Shaping an antibody Fv against an OmpR/PhoB-type domain

A protein surface that mixes aromatic and aliphatic side chains with charges and amides poses a double problem: a binder must cover the nonpolar parts while giving partners to the polar groups it buries. Such a site, formed mostly of helices, was the target here, on an OmpR/PhoB-type domain-containing protein from Gammaproteobacteria. All structures and effects on binding described below came from computer prediction rather than experiment.

The target sequence: MASFNVSILFETPPEFQLLTLLMRYQGQLLTQPQLLKELWGPTHQEDTHYLRILVGKLRSKLGDNAIQPRYIATEPGVGLRFLAKQKNH

The starting Fv: VH: QVQLQESGPGLVKPSQTLSLSCTVSGGSISEYFVEWSWIRQYPGKGLEWIGYILVFGYAKYNPSLKSRITISQHTSENQFSLKLNSVTVADTAVYYCARMPIIPLDDDDIEIWGQGTMVTVSS VL: QSVLTQPPSASGSPGQSVTISCTGTSSNIGNFNYVSWYQHHPGKAPKLIISEVSERASGVPDRFSGSKSGNTASLTVSGLQAEDEAEYYCSSYASLTILVFGGGTKLTVL

Predicted starting complex, target first:
């Protein structure tokens, strides 16, 4: 798992919360409604543009690429997956 | 080695606020991706998750207790705390604090519990 | 009351195997692989023994194993020994951020 510099990583609380959720469920698909509900509550499950903006900010801070992601993969119209580091023993 | 130690009063009167602290040594309360957690067990009953706090003050609470819970970080003392309002005899329990990593950052990043502290709610 | 249902007790003789169940829903067990098992001896702190359904924590003997089928997770203790007598709890997330423990199972070694 890559280390993050605390002083430069996060501008807003939702960026940290999103990354925490994705990493907790590493390798598993989290749907847009699940993420929106957890980040902004049950009345915001259809506000997908907020999630898209948040993911963009997070990718920029991680140095990630939406087309060939190292960390955050998008399943279009469905949700997000944090890509597992190669799990060797 | 990270170690956790609970502290606080062992006896609290009904309707008062229970206040506990957990002191972290050998590590930092500001560590990312760690749930700094409180768990309790009423004598003769099972474990009950109370809640946790993450860095930047993000706390999540057991819904059955959430109106009465506050969990806070105290960075300068390297501690996190639990306040439980309006206690009754049902809040008599052993209270544990725990370091629960969300994802291991290395092979030695393990879950660590305090030894527990008994709190009795009684007149 | 717990959203994760465990039998209140289980027993076995030394050398035998015992399986403890933990039944929940599709949302907290069936569709996610984040079930943990804890061993709790009276007077000590609970100890994490299994995480992510089947991953043994460091130092846990391989006679402890975990699995999941449908909405039920299982802890199997094989080669039962006297020190395995303890309370066992499953845990999972009731939502993405809300943790829950099962009601606990008291394992007796006969």

Numbering runs sequentially along each chain, without an antibody scheme. Binder residues are marked heavy or light, and unmarked residues belong to the target. Each design was made from, and compared with, the best so far, called the working design. At first this was the starting Fv.

The first design carried light Y93S, in CDR-L3. Given this mutation, the model expected greatly diminished binding. The tyrosine had rested against R24, and with serine no reliable complex emerged. In this setting the ring may have been needed to support the long arginine side chain.

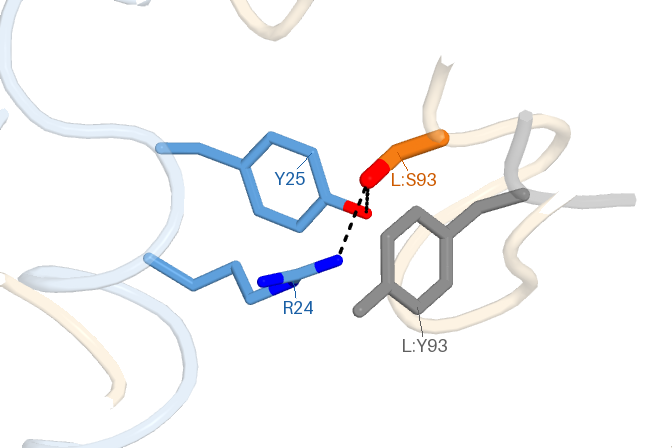
Light Y93S beside target R24 and Y25, with the old side chain gray, the new one orange and target residues blue. Throughout, dashed lines are the polar contacts of just the one model drawn; the description keeps to bonds found in a majority of the models.

The heavy F33A variant, altered in CDR-H1, seemed from the prediction to bind less strongly than the working design. The phenylalanine had covered F16, L19 and M23, a nonpolar helical patch. A methyl group probably could not span it, and the variant could not be placed with confidence.

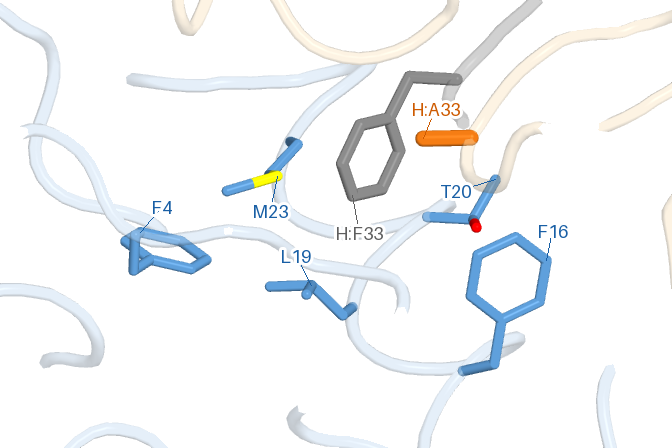
Heavy F33A with target F4, F16, L19, T20 and M23.

Under heavy Y58G, in CDR-H2, the predicted affinity hardly moved. The tyrosine had lain against Q17, whereas glycine made no lasting contact. That packing apparently contributed little, and the mutation was not kept.

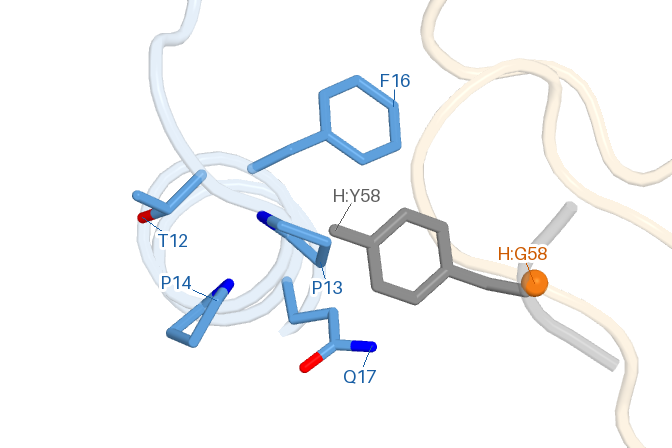
Heavy Y58G near target P13, F16 and Q17.

Given heavy Y32D + heavy I103P, in CDR-H1 and CDR-H3, the model expected diminished binding. The tyrosine had touched V6, F10 and F16, and the isoleucine M23, R24 and Q26. The variant had no dependable binding mode. A carboxylate would suit the tyrosine's nonpolar neighbours poorly, but this design could not separate the two mutations.

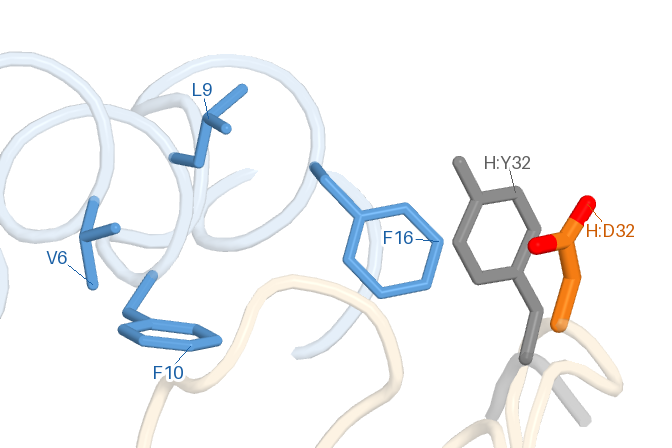
Heavy Y32D with target V6, L9, F10 and F16.

With heavy I103P + light N31A, the latter in CDR-L1, the Fv appeared in the model to bind more strongly. Proline only grazed M23 and Q26, giving up isoleucine's contact with R24, and light position 31 had no stable contact before or after. New packing appeared elsewhere: heavy I102 on M23, light Y93 on Y25 and light L96 on L35. Proline restricts the backbone and may have helped the loops settle, although neither mutation could be credited alone. Both were carried forward in the new working design.

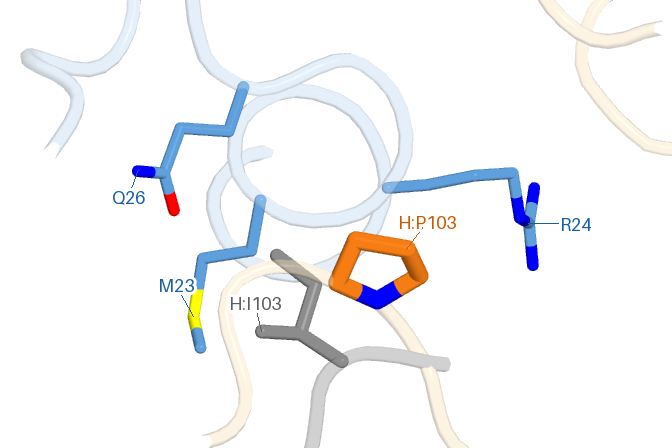
Heavy I103P with target M23, R24 and Q26.

Under heavy Y32D alone, the computed affinity fell steeply. In the working design this tyrosine packed against V6, and with aspartate the model found no convincing arrangement. Replacing a ring with a charge beside a valine plausibly cost both packing and hydration.

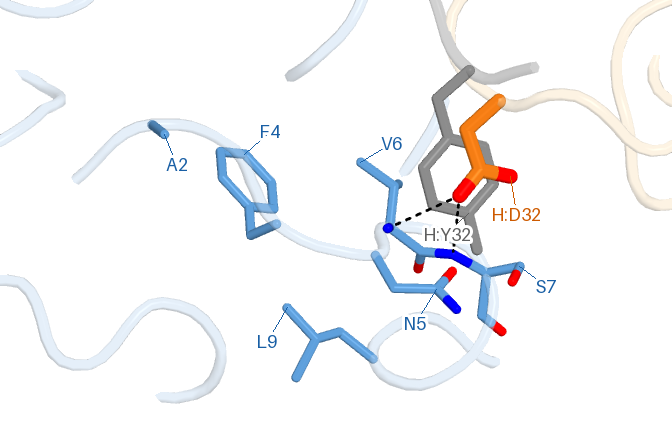
Heavy Y32D beside target F4, N5, V6 and L9.

Given light F32Q, in CDR-L1, the model expected weaker binding. The phenylalanine had packed on Y25. Glutamine lay against Q28 instead, with a backbone hydrogen bond to it. Meanwhile light N33 lost its own backbone bond to Q28, heavy I102 left M23, and light Y34 no longer packed on R24. The new polar contact seemingly did not repay the loss of the aromatic pairing and these other contacts.

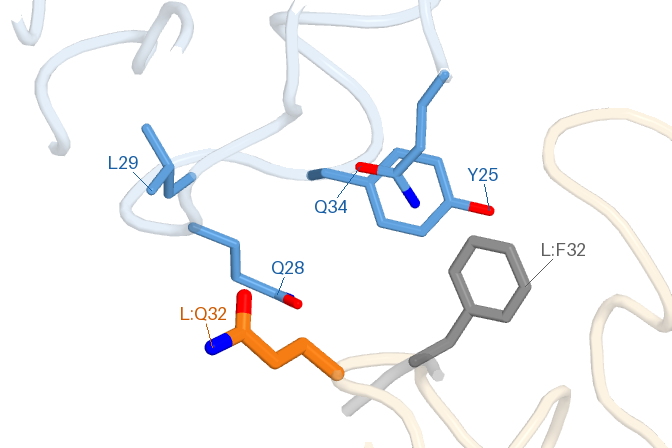
Light F32Q with target Y25, Q28 and Q34.

The heavy F33G variant was predicted to bind far less strongly than the working design. The ring had by now reached F4 as well as F16, L19 and M23, and without it no trustworthy complex formed. Together with the alanine result, this suggested that the patch needed a large nonpolar side chain. Glycine may also have loosened the loop.

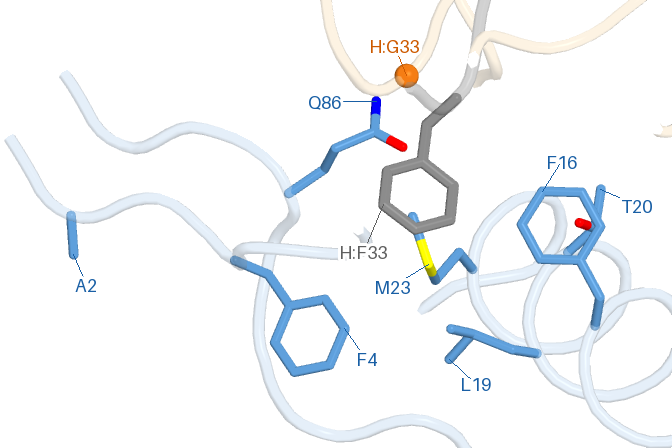
Heavy F33G with target F4, F16, L19 and M23.

Under heavy K60E, in CDR-H2, the modelled affinity dropped sharply. The lysine had formed a salt bridge with E38, and the variant could not be confidently positioned. Reversing the charge presumably turned attraction into repulsion between two carboxylates.

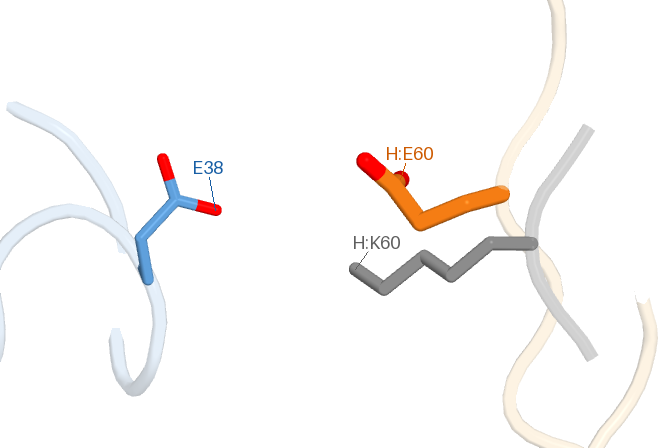
Heavy K60E and target E38.

Given heavy V55N, also in CDR-H2, the model expected essentially unaltered binding. Asparagine lay against F16 as valine had, and heavy F33 gained contact with F10. The position evidently tolerated a small polar group, perhaps because the amide could stay partly in water. The working design kept valine.

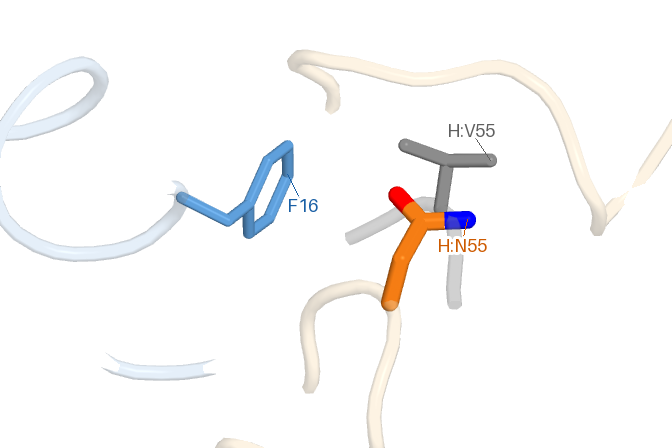
Heavy V55N and target F16.

Heavy Y32D + heavy L54N, spanning CDR-H1 and CDR-H2, gave a variant that seemed by computation to bind less strongly. Aspartate stayed against V6 and hydrogen-bonded to its backbone, while asparagine traded leucine's packing on F16 for a hydrogen bond to Q17. Heavy V55 also left F16, and heavy I102 left M23. The new bonds apparently did not make up for the lost nonpolar cover, though each mutation's share was uncertain.

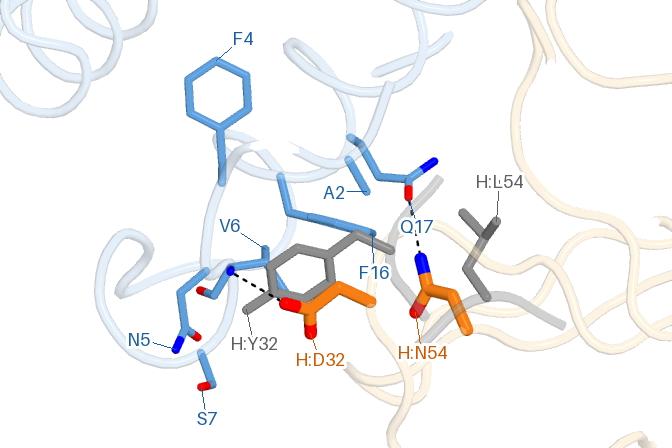
Heavy Y32D and heavy L54N with target V6, F16 and Q17.

Under heavy Y52L, in CDR-H2, the predicted affinity moved far downward. Tyrosine had hydrogen-bonded to R24, which a leucine side chain cannot do, and the leucine made no consistent contact. Heavy D106 gained a salt bridge with K87, and light Y34 a bond to the R24 backbone. However, heavy I102 lost M23, light N33 lost Q28 and light Y93 lost Y25. The tyrosine probably helped to hold the whole interface in register around the arginine.

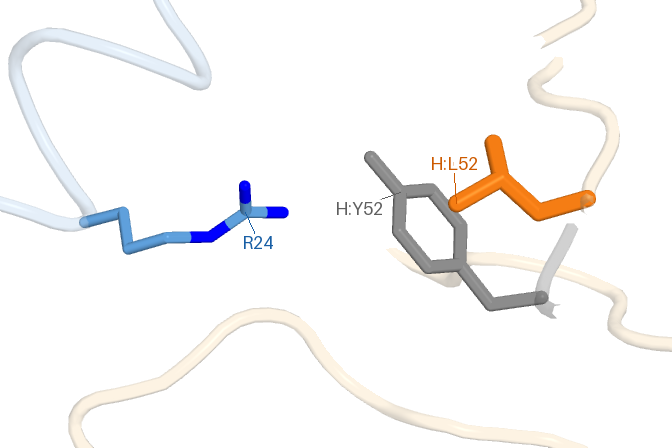
Heavy Y52L and target R24.

Given heavy Y32W, the model expected diminished binding. Tryptophan reached I8, F10 and F16 in addition to V6, which the tyrosine had touched. The contacts did not explain the result, and showed that broader coverage need not mean a better fit.

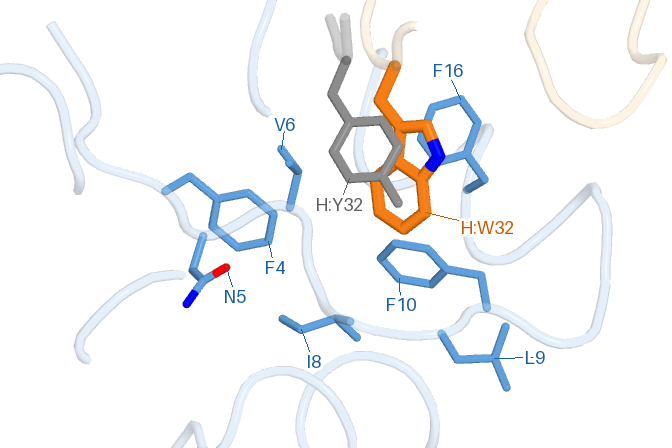
Heavy Y32W with target V6, I8, F10 and F16.

The heavy Y58F + light L96D variant appeared in the model to bind far less strongly. The tyrosine had touched Q17. The leucine, in CDR-L3, had nestled among L21, Y25, L30, Q34, L35 and E38, with backbone hydrogen bonds to R24 and Y25. No reliable complex remained. Since heavy position 58 had tolerated even glycine, the likelier cause was the aspartate, a charge in a largely nonpolar pocket beside E38, although it was not tested alone.

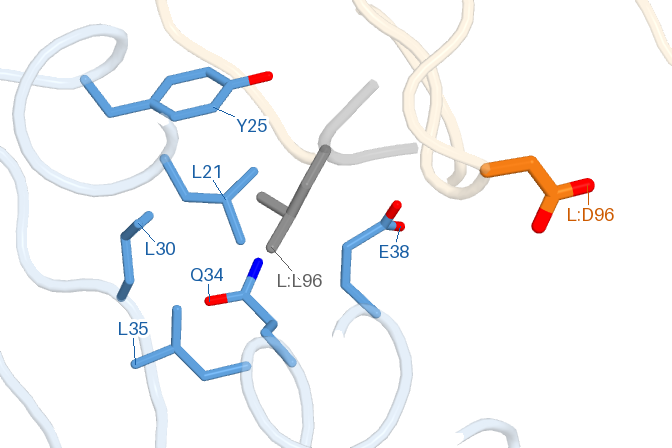
Light L96D, overlaid on the earlier design's pose, with target L21, Y25, L30, Q34, L35 and E38.

Under light Y93S, now made alongside heavy I103P + light N31A, the predicted affinity rose greatly. The tyrosine had packed on R24 and Y25, whereas serine sat against Y25 and hydrogen-bonded to it. The same mutation had been strongly disfavored in the starting Fv. The two intervening mutations may have shifted the fit so that a small hydroxyl side chain could engage Y25 and the ring was no longer needed. This became the working design.

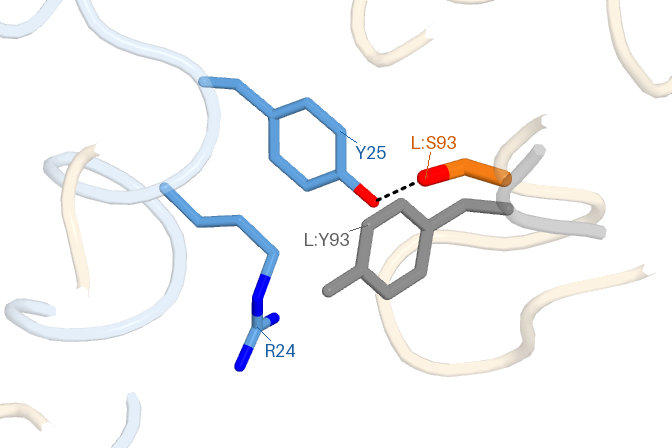
Light Y93S beside target R24 and Y25.

Given heavy I102E + light L96V, in CDR-H3 and CDR-L3, the model expected greatly diminished binding. The isoleucine had covered M23 and R24, the leucine had filled its pocket beside Y25, and the variant had no credible binding mode. Glutamate may have suited M23 poorly despite the nearby arginine, and the shorter, branched valine may have underfilled the pocket. Either could have been responsible.

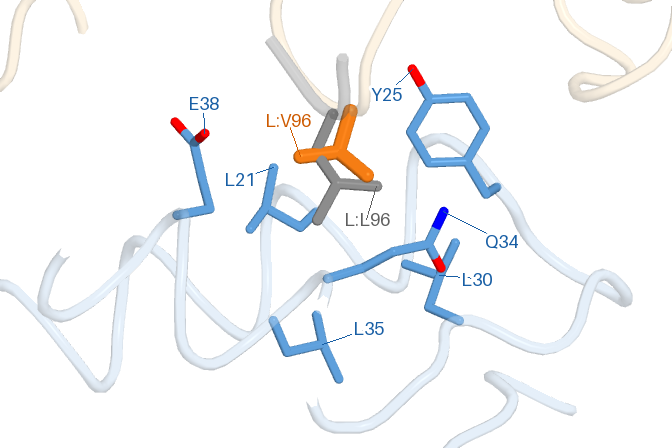
Light L96V with target L21, Y25, L30, Q34, L35 and E38.

The heavy Y32F + heavy P103E variant was predicted to bind less strongly than the working design. Tyrosine had packed on V6 and F10, but phenylalanine held no regular contact. Glutamate touched M23 and Q26 as proline had, and heavy I102 gained T20. The missing hydroxyl, the freer backbone or the added charge might each have contributed.

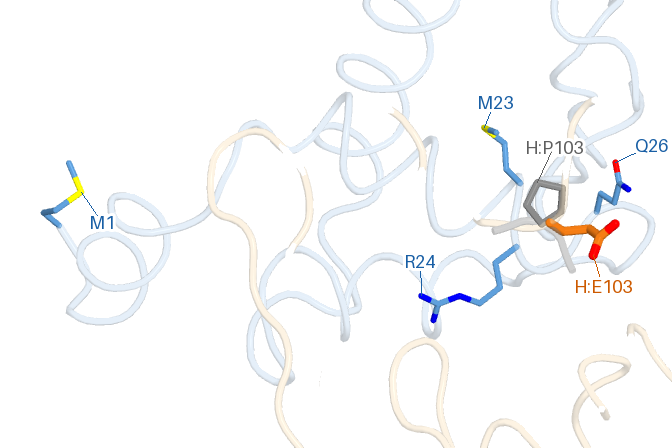
Heavy P103E with target M1, M23, R24 and Q26.

The best design overall therefore carried heavy I103P + light N31A + light Y93S. It was predicted to bind far better than the starting Fv, with moderate confidence in the modelled interface.

Its sequence: VH: QVQLQESGPGLVKPSQTLSLSCTVSGGSISEYFVEWSWIRQYPGKGLEWIGYILVFGYAKYNPSLKSRITISQHTSENQFSLKLNSVTVADTAVYYCARMPIPPLDDDDIEIWGQGTMVTVSS VL: QSVLTQPPSASGSPGQSVTISCTGTSSNIGAFNYVSWYQHHPGKAPKLIISEVSERASGVPDRFSGSKSGNTASLTVSGLQAEDEAEYYCSSSASLTILVFGGGTKLTVL

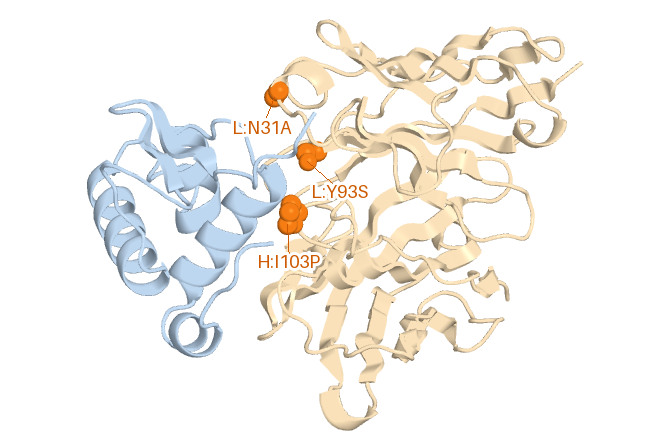
The final complex, with the target pale blue, the binder pale orange and side chains that differ from the start as orange spheres.

For this target, the predictions favored nonpolar cover combined with a few well-placed polar partners. The patch around F16, L19 and M23 called for a large hydrophobic group at heavy F33, and tyrosine at heavy 32, beside V6 and F10, was preferred to aspartate or tryptophan. R24 was best served by the hydrogen bond from heavy Y52, accompanied by an untested salt bridge from heavy E35, and E38 by the positive charge of heavy K60. Y25 suited an aromatic ring at light F32 and serine at light 93, the latter only once heavy P103 and light A31 were present. Light L96 in its pocket and heavy I102 on M23 and R24 also looked worth preserving, though they were changed only in double mutants. Heavy 55 and 58 had room for variation.

The predictions argued against truncating heavy F33, placing acids near E38 or against nonpolar patches, and trading established packing for new hydrogen bonds without regard to context. They also favored retesting a rejected mutation once the rest of the interface had changed.